Side-chain preferences of a minibinder against a phage phosphatase-domain protein

A lone tryptophan, on a helix that also carries two histidines and two arginines, distinguished the site studied here. The target was a tyrosine specific protein phosphatases domain-containing protein from unclassified Caudoviricetes, and the binder was a 70-residue miniprotein that met it with two helices.

Target sequence: MQKLIEVHRKRHGISYIPRGYVKDLADGVNIISIVSDGDSRPNFKPEQKVLELTDMMFGLNGEDHQKALAFLDSLNGENVFIHCEMGQQRSKNMARWLQHHRPRYHISRHTTDFCMATLVR

Starting binder sequence: MSPKEIKEIKKKIIEYVAILDEISDEILKIVEDVEDKGSISPEDQKLLKEYKKEFDYYEREVIRLMRLLQ

All structures and outcomes were computed predictions, untested by experiment. Each candidate was made from the best binder so far, termed the parent sequence, and only binder residues were mutated.

1. Asp21Tyr, Leu28Tyr and Phe55Asp altered both helices. On the target, Asp21 had hydrogen-bonded to Gln89, Leu28 had lain against Asn93 and Arg96, and Phe55 against Gln89 and Arg90. Predicted affinity turned out lower. No reliable binding geometry emerged, and the mutations' effects could not be separated.

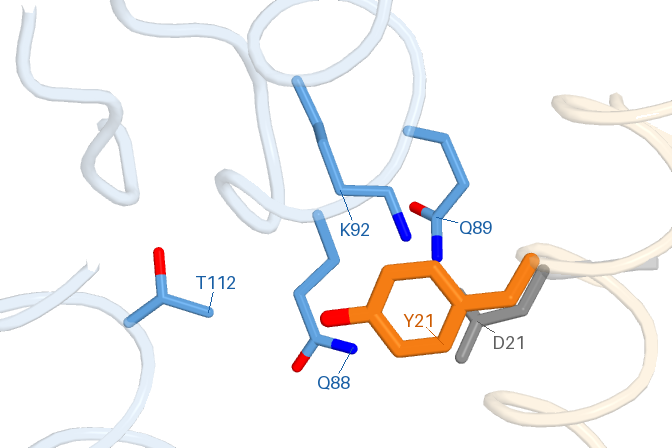
Asp21Tyr overlaid on the parent pose near Gln88, Gln89 and Lys92, with the old side chain gray, the new one orange and target residues blue. The close-ups each come from a single predicted structure, whose polar contacts are dashed; the description keeps to bonds found in a majority of the models.

2. Leu28Glu and Val31Ile changed first-helix residues that had touched target Asn93 and Arg96, and Gly59, respectively; Gln45Phe changed a second-helix residue without a regular partner. The candidate performed worse than the parent sequence in prediction. Its placement was uncertain, perhaps because glutamate substituted poorly for leucine's nonpolar surface.

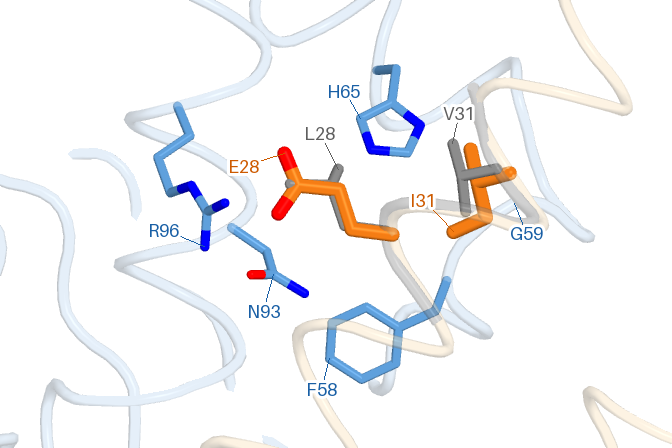
Leu28Glu and Val31Ile overlaid on the parent pose near target Gly59, Asn93 and Arg96.

3. Ser24His replaced a serine beside target Gln89 and Asn93, while Asp25Ala and Glu59Gln neutralized the salt-bridge partners of target Arg96 and Arg90. The binder was predicted to bind worse. It had no dependable pose; crowding by histidine or the missing charge at position 25 may have contributed.

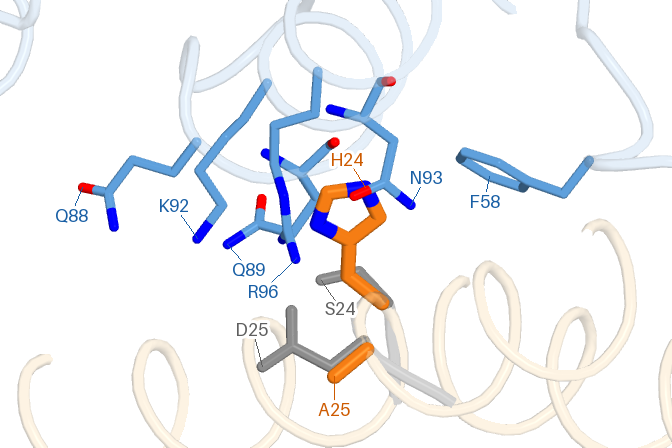
Ser24His and Asp25Ala overlaid on the parent pose near target Gln89, Asn93 and Arg96.

4. Leu28Ser, Ile40Met and Phe55Met changed the leucine against target Asn93 and Arg96, a loop residue grazing target Leu60, and the ring against target Gln89 and Arg90. The set was computed to reduce affinity. The complex was poorly defined, plausibly through lost nonpolar packing.

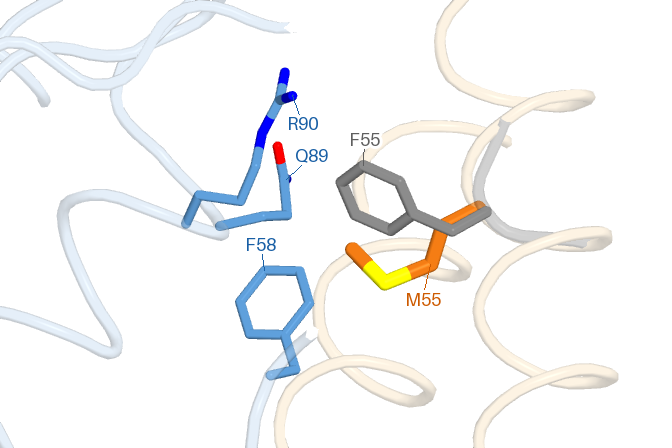
Phe55Met overlaid on the parent pose near target Phe58, Gln89 and Arg90.

5. Glu35Arg, Ile40Leu and Lys52Asn came together. On the target, Glu35 had hydrogen-bonded to Trp97 and His101, Ile40 had brushed Leu60, and Lys52 had rested on Met57. Modelled binding was probably looser than the parent's. No clear pose resulted; arginine's inability to accept glutamate's hydrogen bonds offered one explanation.

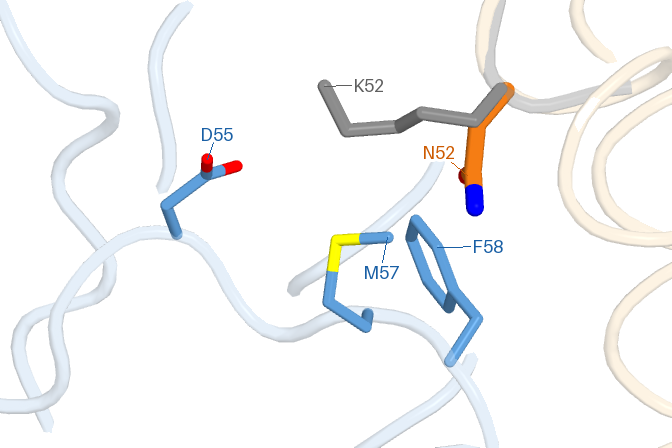
Lys52Asn overlaid on the parent pose near target Asp55, Met57 and Phe58.

6. Ile14His, Asp25Asn and Glu35Ile replaced first-helix residues that had, respectively, grazed target Val120, paired with its Arg96, and hydrogen-bonded to its Trp97 and His101. Computed affinity came out lower. The binder could not be placed reliably, possibly because both carboxylates were gone.

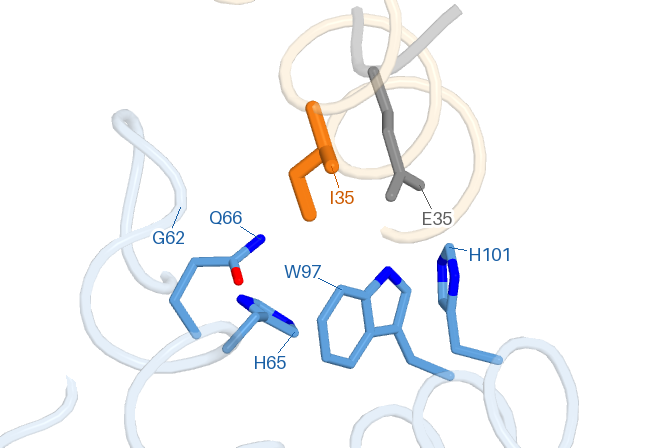
Glu35Ile near target His65, Trp97 and His101.

7. Phe55Tyr added a hydroxyl to the second-helix ring lying against target Gln89 and Arg90. The variant was predicted to perform worse than the parent sequence. Without a trustworthy pose the cause remained open, although the result suggested little tolerance for a polar tip on this ring.

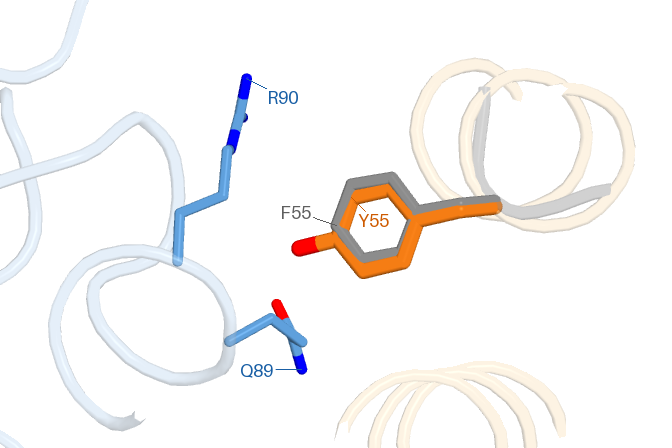
Phe55Tyr overlaid on the parent pose near target Gln89 and Arg90.

8. Ile13Trp enlarged a first-helix residue with no persistent contact, while Ile40Met and Leu48Phe changed two neighbours of target Leu60. The binder ended up with weaker predicted binding. Its orientation was unresolved, and the contacts offered no explanation.

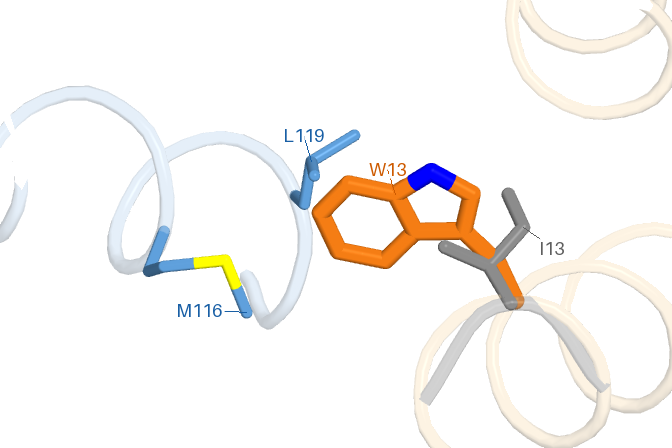
Ile13Trp overlaid on the parent pose near target Met116 and Leu119.

9. Ile14Val, Leu20Pro and Glu59Asp altered a light contact with target Val120, packing against its Gln89, and the salt bridge to its Arg90. The prediction classed them as affinity-reducing. No convincing complex formed; proline, which lacks a backbone amide hydrogen, may have disrupted the first helix.

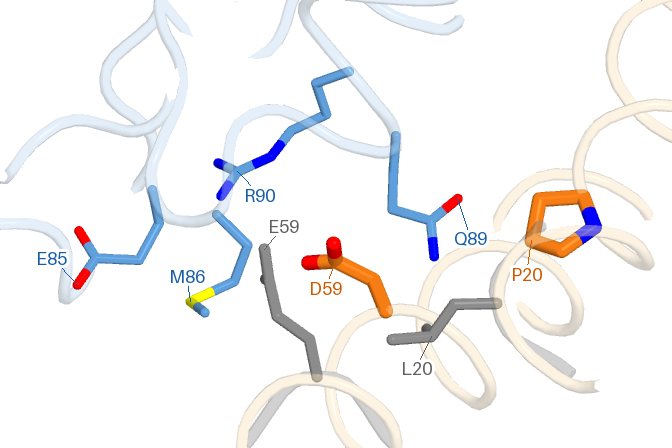
Glu59Asp and Leu20Pro near target Met86, Gln89 and Arg90.

10. Val17Asn, Ser24Ala and Glu32Phe lay along the first helix. Val17 had skimmed target Gln88 and Gln89, Ser24 had contacted target Gln89 and Asn93, and Glu32 had lacked a stable partner. Predicted binding was far tighter, and this candidate became the parent sequence. The binder shifted on the target: Asn17 hydrogen-bonded to Gln89 and touched Met116, Ala24 met Phe58, and Phe32 lay against Trp97 and His100. Binder Asp21 also gained a salt bridge to target Lys92, while Leu28 and Val31 reached target Phe58 and Leu60, respectively. Aromatic packing and better seating of the helix probably helped, although no mutation was tested alone.

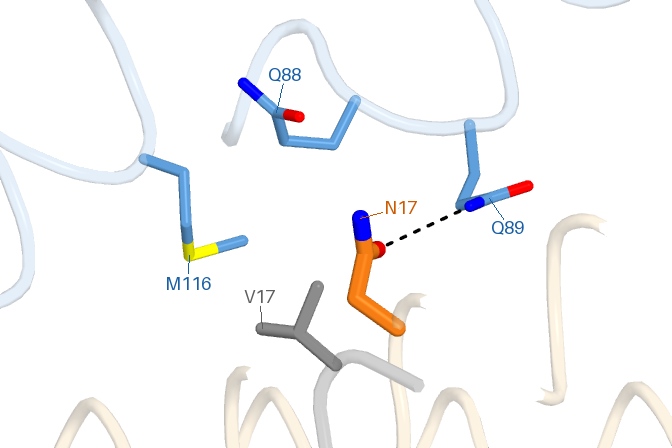
Val17Asn near target Gln88, Gln89 and Met116.

11. Leu28Phe enlarged the first-helix residue now touching target Phe58 and Arg96. Predicted affinity proved lower. The ring kept both partners and added target Asn93 and Trp97, but binder Lys52 lost target Met57, suggesting that extra bulk disturbed the fit elsewhere.

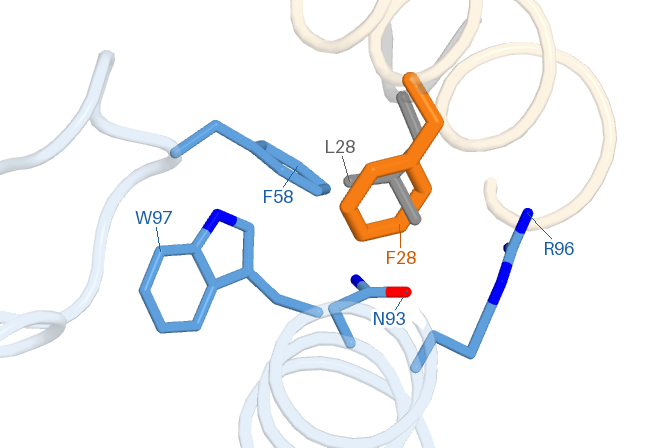
Leu28Phe near target Phe58, Asn93, Arg96 and Trp97.

12. Glu35Arg, now alone, reversed the charge of the residue hydrogen-bonded to target Trp97 and His101. The modelled variant performed far worse than the parent sequence. It found no reliable pose, consistent with those target rings favoring a hydrogen-bond acceptor.

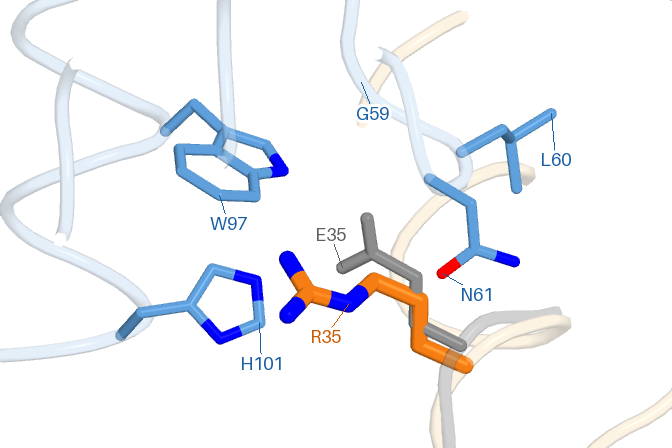
Glu35Arg overlaid on the parent pose near target Trp97 and His101.

13. Lys10Arg, Leu28Phe and Glu59Tyr replaced residues that had grazed target Arg121, touched its Phe58 and Arg96, and paired with its Arg90. The binder was expected to bind worse. Arg10 reached target Val120, and Tyr59 lay against target Gln89 and Arg90. Phe28 repeated its contacts from candidate 11 and Lys52 again lost target Met57, so Leu28Phe may have accounted for the decline.

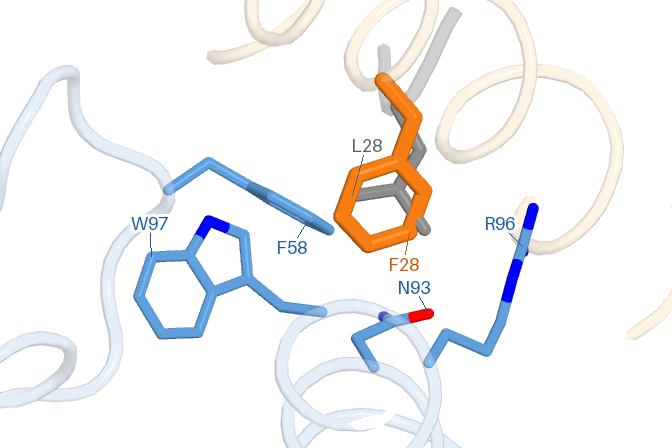
Leu28Phe among target Phe58, Asn93, Arg96 and Trp97.

14. Leu20Val, Phe32Ile and Glu59Ala shrank the side chains meeting target Gln89, the Trp97 and His100 pair, and Arg90, respectively. The combination was computed to reduce affinity sharply. The pose became uncertain, with the loss of the ring at position 32 a plausible contributor.

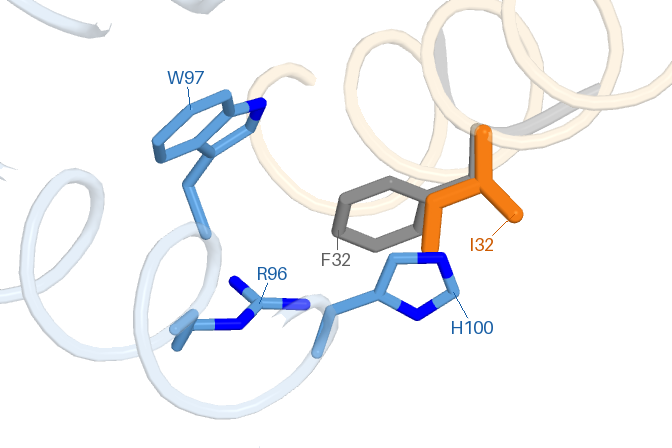
Phe32Ile overlaid on the parent pose near target Arg96, Trp97 and His100.

15. Ile23Leu changed a first-helix residue without a lasting contact; Lys52Leu and Met66Phe changed second-helix residues resting on target Met57 and Met86. Predicted binding increased, and all three were carried forward. Leu23 still had no regular partner, Leu52 met target Phe58 and Gly59, and Phe66 spanned target Met86 and Leu119. Added hydrophobic packing was the likely reason, though individual contributions were unknown.

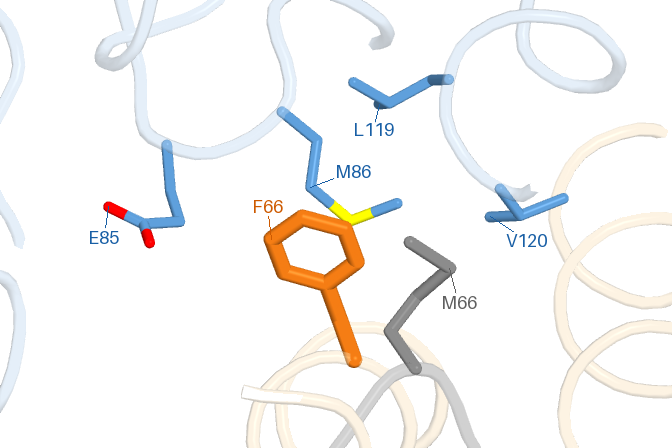
Met66Phe near target Glu85, Met86 and Leu119.

16. Glu59Phe exchanged the second-helix salt-bridge partner of target Arg90 for an aromatic residue. The prediction flagged it as probably tighter, and it became the parent sequence. Phe59 settled against target Met56, Gln89 and Arg90. Binder Val31, Glu35 and Ile63 gained packing with target Phe58, Trp97 and Met86, respectively, while Leu52 lost target Gly59. Covering methionine and the long polar side chains apparently outweighed the salt bridge.

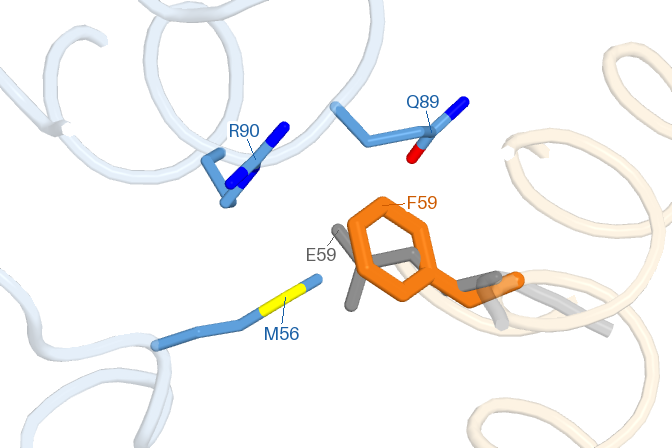
Glu59Phe near target Met56, Gln89 and Arg90.

17. Asp25Phe, Phe32Leu and Glu35Leu replaced first-helix partners of target Arg96, Trp97, His100 and His101. Modelled affinity turned out far lower. No credible pose remained, probably because a salt bridge, aromatic packing and hydrogen bonds to one target helix were removed together.

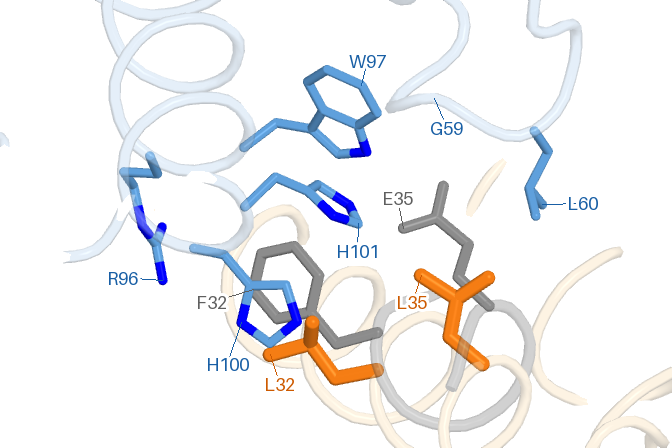
Glu35Leu and Phe32Leu overlaid on the parent pose near target Trp97, His100 and His101.

18. Phe32Met changed only the residue lying against target Trp97 and His100. The variant performed far worse than the parent sequence in prediction. Met32 held no consistent target contact, suggesting that a flexible hydrophobic chain could not replace a flat ring there.

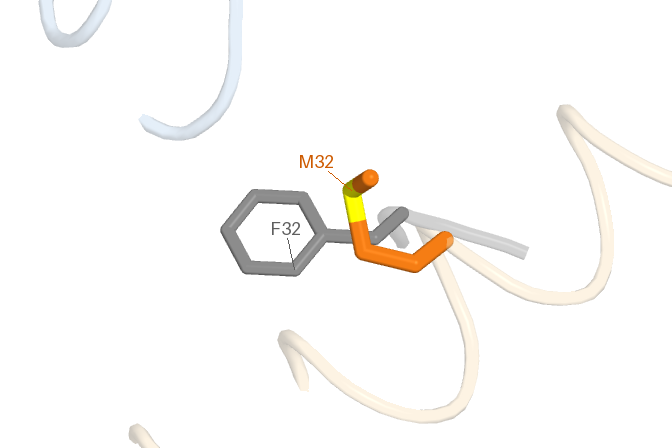
Phe32Met, with the parent binder overlaid on the new pose and no target residues drawn.

Candidate 16 was the best overall, with a confidently modelled interface and far better predicted binding than the starting design. It carried Val17Asn, Ile23Leu, Ser24Ala, Glu32Phe, Lys52Leu, Glu59Phe and Met66Phe.

Final binder sequence: MSPKEIKEIKKKIIEYNAILDELADEILKIVFDVEDKGSISPEDQKLLKEYLKEFDYYFREVIRLFRLLQ

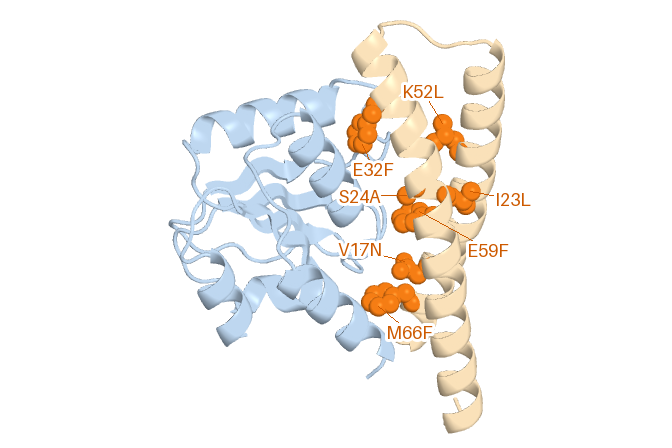
The final complex, with the target pale blue, the binder pale orange and side chains differing from the start as orange spheres.

The predictions most clearly favored phenylalanine at binder position 32, against target Trp97 and His100; glutamate at 35, hydrogen-bonded to target Trp97 and His101; and phenylalanines at 55 and 59, over the target patch of Met56, Gln89 and Arg90. Single mutations supported each choice, as well as leucine over phenylalanine at 28.

Other preferences rested on combined mutations or modelled contacts. Aliphatic residues at binder positions 24, 27, 31 and 52 joined Leu28 around target Phe58, and hydrophobic residues at 62, 63 and 66 covered target Met86. Binder Asn17, Asp21 and Asp25 supplied polar partners for target Gln89, Lys92 and Arg96. The predictions disfavored a nonaromatic residue at 32, arginine at 35, extra bulk at 28, a hydroxyl on the ring at 55 and, less certainly, proline within the first helix.